The target was a FaeA-like protein from Pantoea, with this sequence: MKNLAYKIQCEAKWNQLQETEKKPKMKDVMMCLIKRQAEGIMTRDVADECDMSIYAARNWLLKLENNGLLKKEPGRKSCKWFIL

The starting design was a 94-residue minibinder: GMREVIRRLREALAGDPAASSLFEAVLSRALRRGRARTASGLAEELISVLVEAYSENVDRLSPREREELARAFRKAIREMYRIGQEAKAAEEAQ

Co-folded model of the target and the binder:
Amino acid sequence: MKNLAYKIQCEAKWNQLQETEKKPKMKDVMMCLIKRQAEGIMTRDVADECDMSIYAARNWLLKLENNGLLKKEPGRKSCKWFIL
Amino acid sequence: GMREVIRRLREALAGDPAASSLFEAVLSRALRRGRARTASGLAEELISVLVEAYSENVDRLSPREREELARAFRKAIREMYRIGQEAKAAEEAQ
């Protein structure tokens, strides 16, 4: 019969490996967006608040947009993003 | 209080089974962690737990599953934020 301790041990190893894949950065970006969802947020503001380059922030925001969580404000030069 | 936040969220999400199911899972985890002390604090904790769960799981989902999660996530976050802001305003009026 499968041992509960073994299952917990496997889950702990899995969680460690997932954390090394930079998931904390996605969480930080999402919290930043949620705090400012009424007014929207600029890519630069995400970069500054989350302590990352503008390029990294843009890549995270594009990933979240592709997943359907946020939308870039319409406009060729817009750098503003809205959740929902 | 915290009971009122829970009641309002259940009511707000009741018409959406996916959002309701997501909320109940997140609520159970938030209550187990035991960090919330006020109504607005509970709403903040729920948002934090939901975001955490999303980040842990989204990369394992198919594109269809990601779309379904995104709709439920957006609805749950919207209601948690709204109800949390109302709770915060009520607390500050005290």

The binder met the target mainly through its third and fourth helices. These covered a hydrophobic patch formed by target Met26, Met30, Met31, Ile34 and Leu69, with polar contacts to target residues including Lys27, Lys63 and Asn67. All structures and outcomes here were computed, and no binding was measured. Each variant was made from, and compared with, the best design so far, called the template.

## Variant 1: positions 4 and 77

The first variant had aspartate in place of Glu4 and leucine in place of Ile77. Glu4, in helix 1, had no steady contact with the target, while Ile77, in helix 4, rested on target Ile34.

The pair was predicted to stabilize the complex and became the template. Leu77 kept the contact with target Ile34 and also reached target Ile83, whereas Asp4 found no partner. Leucine branches farther from the backbone than isoleucine and may have fitted this hydrophobic surface better, although neither swap was tested alone.

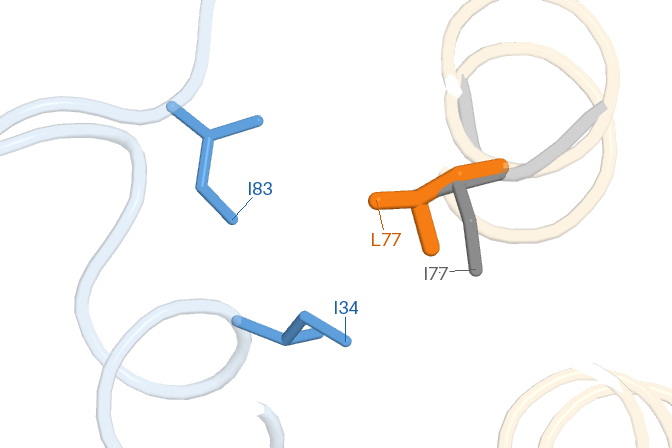
Leucine (orange) in place of Ile77 (gray) beside target Ile34 and Ile83 (blue), with the old binder laid onto the new pose. Each close-up shows one of several predicted models, with close polar atoms joined by dashes; the text counts only contacts that most of the models share.

## Variant 2: positions 32 and 69

Glutamate was put in place of Arg32, a helix 2 residue with no lasting target contact, and methionine in place of binder Leu69, which lay against target Leu4 and Ile8 from helix 4.

The predicted effect was negative. Neither new side chain engaged the target, and Arg60 lost its salt bridge to target Glu11. Flexible methionine may have covered the two aliphatic residues less well than leucine, but the charge reversal at position 32 could also have contributed.

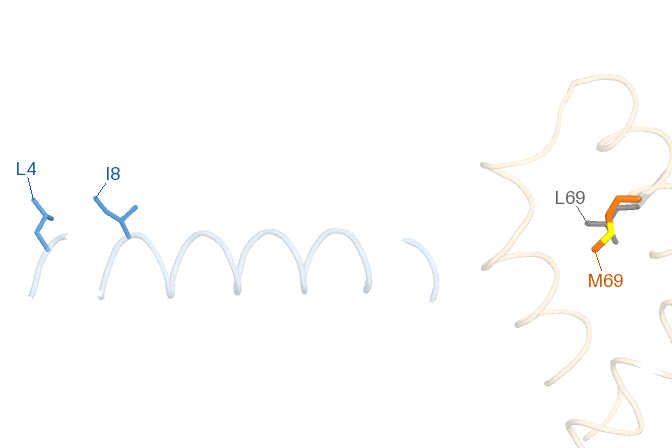
Methionine in place of binder Leu69, with target Leu4 and Ile8.

## Variant 3: position 70

This variant carried tyrosine in place of Ala70, which sat in helix 4 against target Gly68.

The swap was predicted to destabilize the complex severely, and the binder could no longer be placed reliably. Packing against glycine means lying close to the backbone, so there was probably room for a methyl group but not a ring.

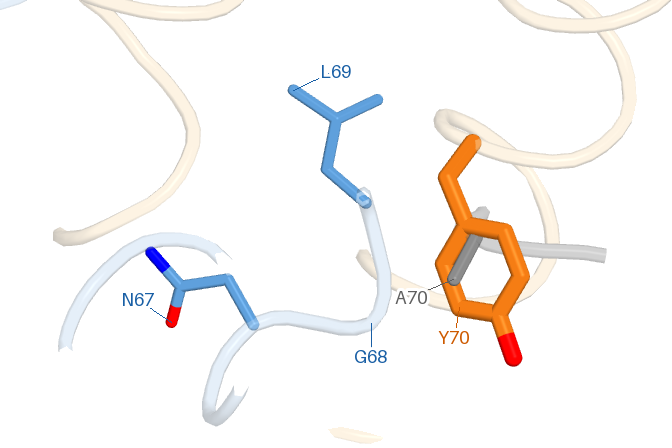
Tyrosine in place of Ala70, with target Asn67, Gly68 and Leu69.

## Variant 4: positions 48 and 78

Tryptophan in place of Ser48 was combined with tyrosine in place of Arg78. Ser48, in helix 3, grazed target Lys27 and Met31, and Arg78, in helix 4, hydrogen-bonded to the backbone of target Leu84.

The predicted effect was strongly negative, with no trustworthy bound arrangement. Tryptophan may have crowded the interface, or tyrosine may have failed to replace the backbone bond; the two could not be separated.

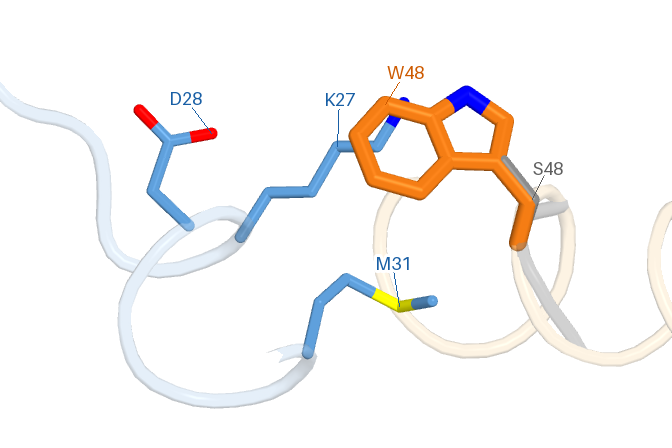
Tryptophan in place of Ser48, laid onto the earlier pose beside target Lys27, Asp28 and Met31.

## Variant 5: positions 57 and 78

Here leucine stood in place of Asn57, which met target Ile8 from helix 3, and valine in place of Arg78, the backbone partner of target Leu84.

Together they were predicted to destabilize the complex. Leu57 touched target Ile8 and Glu11, Val78 touched target Ile34, and the binder shifted. Valine's side chain, like tyrosine's, lacks arginine's flexible reach and charge, so loss of the backbone bond was a plausible cause, though not an isolated one.

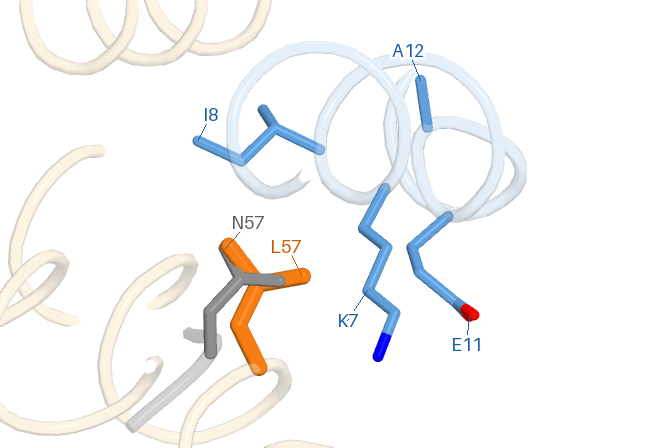
Leucine in place of Asn57, with target Lys7, Ile8, Glu11 and Ala12.

## Variant 6: positions 25 and 53

The swaps were tyrosine in place of Ala25 in helix 2 and isoleucine in place of Ala53 in helix 3. Ala25 rested on target Ala5, and Ala53 only brushed target Ile8.

The predicted effect was positive, and both swaps entered the template. Tyr25 lay against target Ile8 and Gln9, while Ile53 remained marginal. The broad ring probably covered more of this target helix than a methyl group could, although isoleucine may have helped from within the binder.

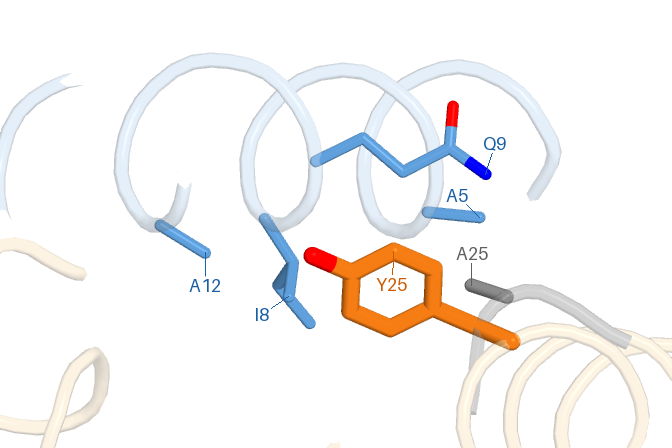
Tyrosine in place of Ala25, with target Ala5, Ile8, Gln9 and Ala12.

## Variant 7: positions 56 and 65

Arginine was put in place of Glu56, whose backbone in helix 3 hydrogen-bonded to target Asn15, and isoleucine in place of Glu65, which formed a salt bridge from helix 4 to target Lys7.

This combination was predicted to destabilize the complex greatly. In a shifted pose, Arg56 met target Gln18, Thr20, Glu21 and Lys22, and Ile65 met target Lys13. Tyr25 and Asn57 both left target Ile8. Removing two acids near a lysine-rich surface may have unseated the binder, and the new contacts apparently did not compensate.

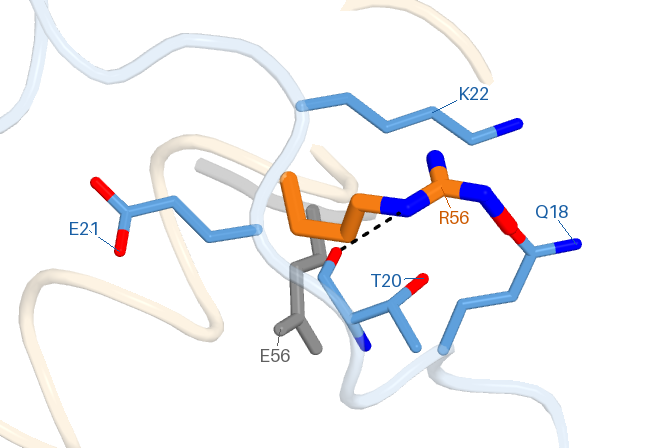
Arginine in place of Glu56 beside target Gln18, Thr20, Glu21 and Lys22, with the old binder laid onto the new pose.

## Variant 8: position 54

The single swap was phenylalanine in place of Tyr54. This helix 3 tyrosine nestled among target Met26, Met30 and Leu69 and hydrogen-bonded to target Asn67.

Its predicted effect was negative. Phe54 kept the hydrophobic contacts but lost the hydrogen bond, and Val58 now touched target Asn67. Because the two side chains differ only by a hydroxyl, that group probably accounted for the difference.

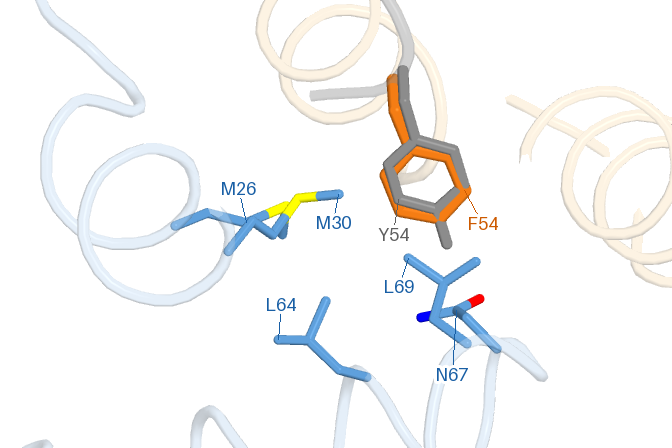
Phenylalanine in place of Tyr54, with target Met26, Met30, Leu64, Asn67 and Leu69.

## Variant 9: position 54

Glutamine was tried in place of Tyr54, facing the same hydrophobic cluster and target Asn67.

The swap was predicted to destabilize the complex sharply, leaving the binder's position uncertain. Glutamine can form hydrogen bonds but offers little nonpolar surface. Set beside the milder loss with phenylalanine, this suggested that the ring mattered even more than the hydroxyl.

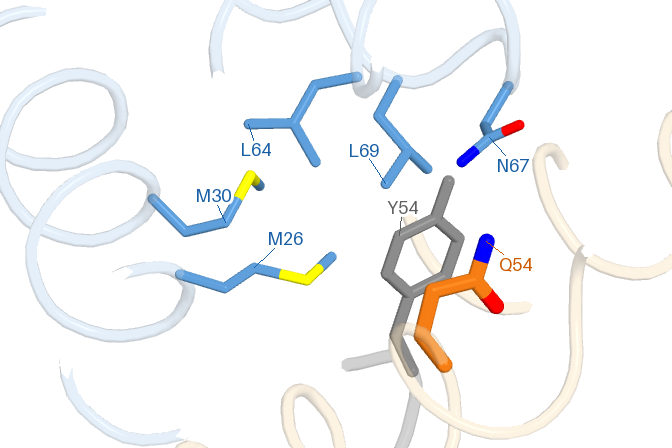
Glutamine in place of Tyr54, with target Met26, Met30, Leu64, Asn67 and Leu69.

## Variant 10: positions 28 and 48

This variant had alanine in place of Ser28, which made no steady contact from helix 2, and aspartate in place of Ser48, which lightly touched target Lys27 and Met31.

The predicted effect was negative. Ala28 gained no partner, but Asp48 formed a salt bridge with target Lys27. Ile47 left target Ile34, and Val51 moved from target Met30 and Met31 to target Met26. These mixed changes did not clearly explain the outcome, though an exposed salt bridge often gains little because both charges must shed water.

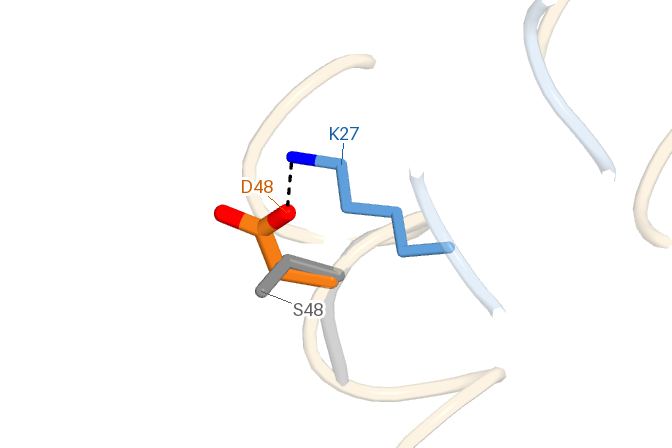
Aspartate in place of Ser48 beside target Lys27, with the old binder laid onto the new pose.

## Variant 11: positions 52 and 55

Helix 3 received aspartate in place of both Glu52 and Ser55, which lay against target Lys27 and Met26, respectively.

The two swaps were predicted to destabilize the complex. Asp52 lost steady contact, Asp55 only skimmed target Met26, and Ile47 and Val51 rearranged as in variant 10. Aspartate holds its charge close to the backbone and may have been too short to pack well at either position.

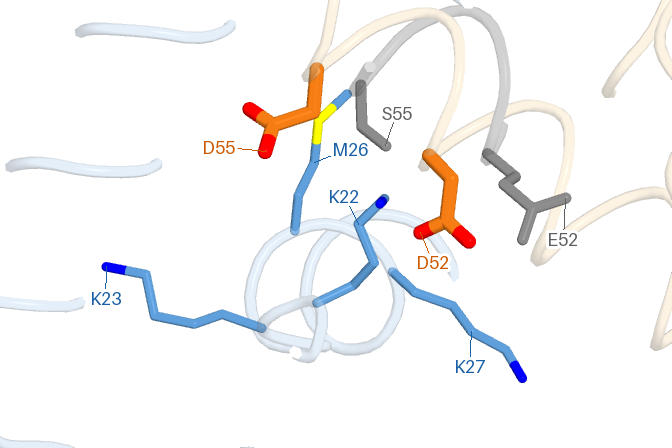
Aspartate in place of Glu52 and Ser55, with target Lys22, Lys23, Met26 and Lys27.

## Variant 12: positions 18 and 52

Lysine in place of Ala18 came with methionine in place of Glu52. Ala18, in helix 2, touched target Met1, and Glu52 lay along target Lys27.

A large negative effect was predicted. Neither new residue held a contact, and the binder shifted, parting Asn57 from target Ile8 and Ala70 from target Gly68. Both swaps made the binder more positive, which, as in variant 7, may have suited the target's lysines poorly.

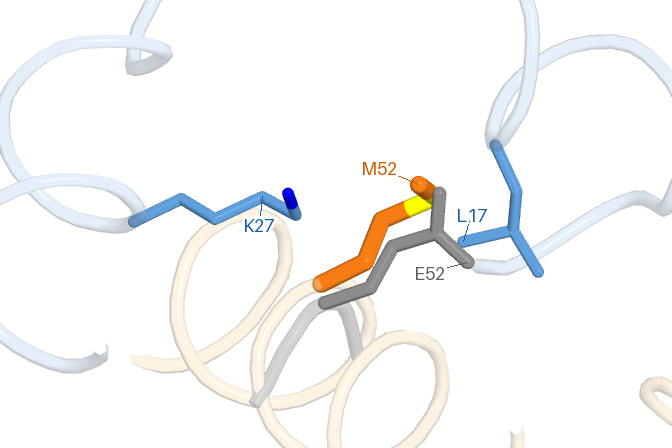
Methionine in place of Glu52, with target Leu17 and Lys27.

## Variant 13: positions 48 and 51

Aspartate in place of Ser48 was now paired with phenylalanine in place of Val51. In helix 3, the serine grazed target Lys27 and Met31, and the valine pressed against both and against target Met30.

The predicted effect was roughly neutral, so the template was kept. Asp48 again paired with target Lys27, and Phe51 met target Met26, Lys27 and Met30. As the pose shifted, however, Tyr54 left target Met30 and Glu52 left target Lys27. Gains and losses may have cancelled.

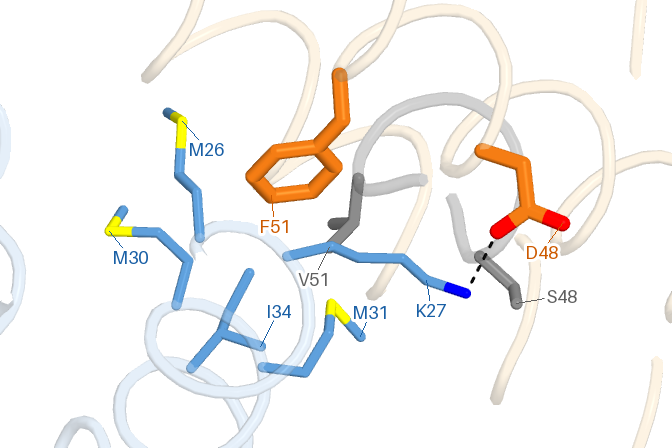
Phenylalanine in place of Val51 and aspartate in place of Ser48, with target Met26, Lys27, Met30, Met31 and Ile34.

## Variant 14: position 18

Phenylalanine was put in place of Ala18, the helix 2 neighbor of target Met1.

The predicted stability of the complex hardly changed, and the swap was not retained. Phe18 reached target Leu4, Ala5 and Ile8. Other binder residues already covered part of this surface, which may be why the extra contacts added little.

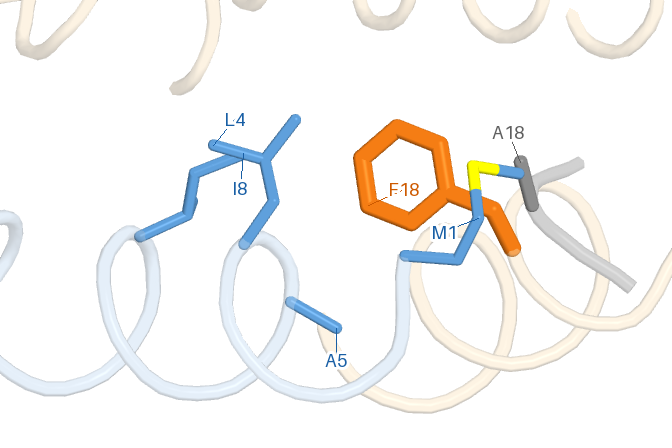
Phenylalanine in place of Ala18, with target Met1, Leu4, Ala5 and Ile8.

## Variant 15: position 59

This variant had glycine in place of Asp59, which formed a salt bridge to target Lys63 from the loop between helices 3 and 4.

The swap was predicted to destabilize the complex. Gly59 made no steady contact, and the binder shifted over the methionine patch. The lost charge pair was a likely cause, perhaps compounded by a more flexible loop.

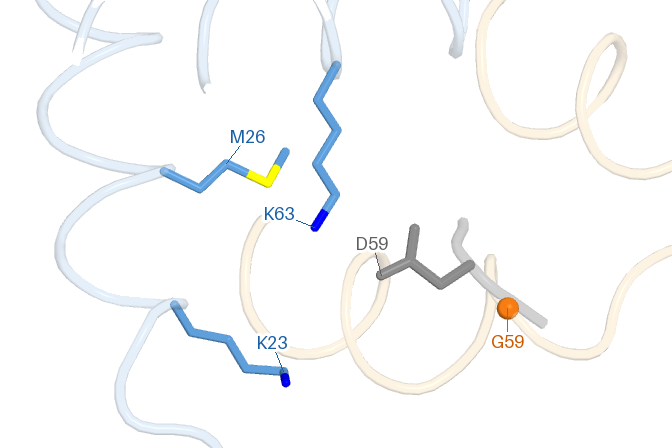
Glycine in place of Asp59, with target Lys23, Met26 and Lys63.

## Variant 16: position 29

Lysine stood in place of Arg29, a helix 2 residue in slight contact with target Ala12.

The predicted effect was negligible, and the template stayed. Lys29 had no steady partner, Ile47 gained target Met31, and Asn57 lost target Ile8. Exchanging one positive side chain for another at the rim probably mattered little.

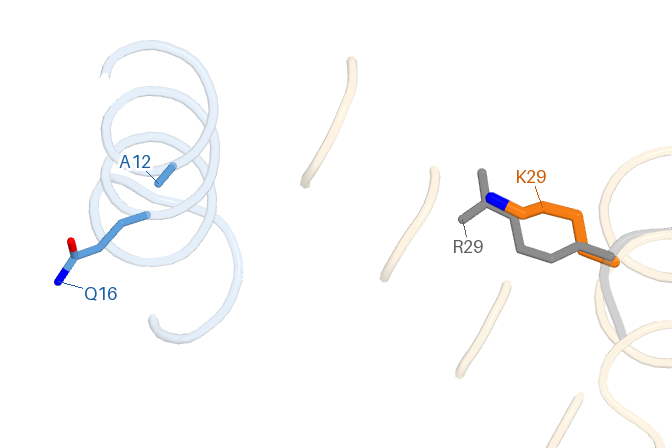
Lysine in place of Arg29, with target Ala12 and Gln16.

## Variant 17: positions 51 and 58

Glycine in place of Val51 was combined with isoleucine in place of Val58. Val51 contacted target Lys27, Met30 and Met31, and Val58 touched target Met26 from the loop.

The pair was predicted to destabilize the complex severely, and no dependable pose emerged. Glycine removes hydrophobic packing and tends to weaken helices, making it the likelier cause, but crowding by Ile58 could not be excluded.

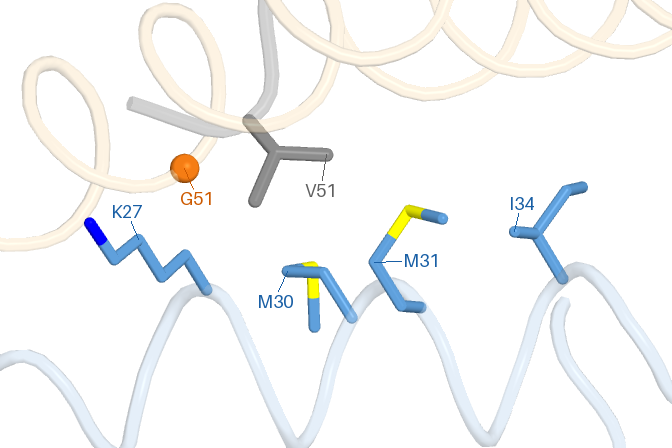
Glycine in place of Val51, with target Lys27, Met30, Met31 and Ile34.

## Variant 18: position 55

Glutamate was put in place of Ser55, which rested on target Met26 from helix 3.

This swap was predicted to stabilize the complex and was carried forward. Glu55 still lay against target Met26, and the binder shifted so that Ser48 hydrogen-bonded to target Lys27 and Ile47 traded target Ile34 for target Met31. Val51 left target Met30 and Met31, as it had in several poorer variants, so that movement alone was no guide to the outcome. Glutamate favors helices more than serine or aspartate does, and its longer stem may have packed on methionine while leaving the charge in water.

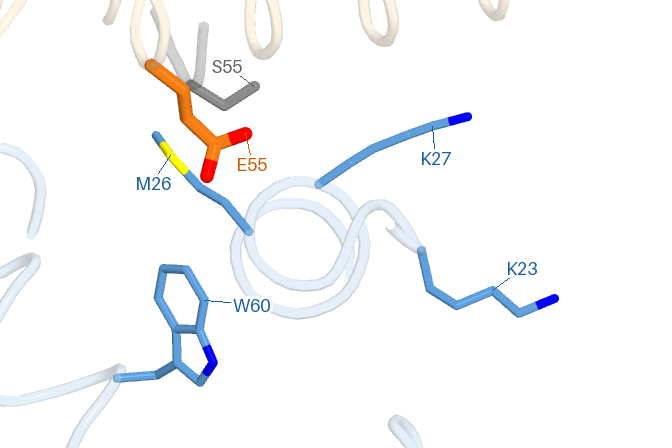
Glutamate in place of Ser55, with target Lys23, Met26, Lys27 and Trp60.

## The resulting design

Variant 18 was the best overall, with this sequence: GMRDVIRRLREALAGDPAASSLFEYVLSRALRRGRARTASGLAEELISVLVEIYEENVDRLSPREREELARAFRKALREMYRIGQEAKAAEEAQ

It differed from the start by Asp4, Tyr25, Ile53, Glu55 and Leu77. Together these were predicted to stabilize the complex greatly, and the interface was modelled with confidence.

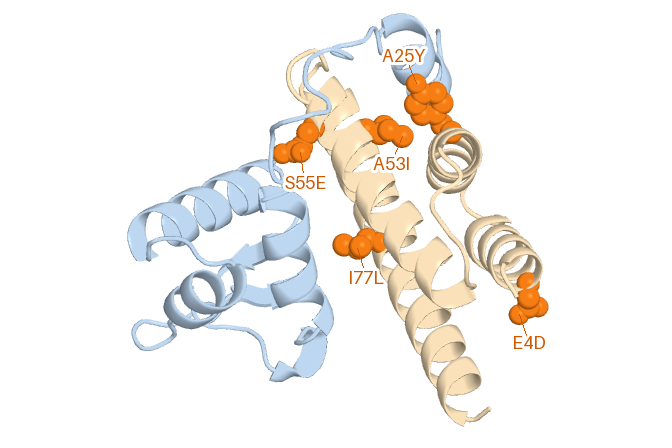
The whole final complex, with the target pale blue, the binder pale orange and the side chains that differ from the start as orange spheres.

## What the target wanted

The predictions favored a hydrophobic center on binder helices 3 and 4, with Ile47, Val51, Tyr54, Phe73, Leu77 and Tyr81 covering the target's methionine patch. Single swaps gave the clearest preferences: both ring and hydroxyl at position 54, glutamate over serine at 55, aspartate over glycine at 59, and a small residue at 70, opposite target Gly68.

Paired swaps gave less certain support to tyrosine at binder position 25 and leucine at 69, against the target's N-terminal helix, and to leucine at 77. They also favored keeping serine at 48, arginine at 78 for its backbone hydrogen bond, and glutamate at 52 and 65, near target lysines.

The changes to avoid, by these predictions, were large rings at 70 and probably 48, loss of the hydrophobic side chain at 51, and swaps that removed acids from the binding face. Positions 18 and 29 tolerated the single swaps tried, but added contacts alone did not ensure a more stable predicted complex.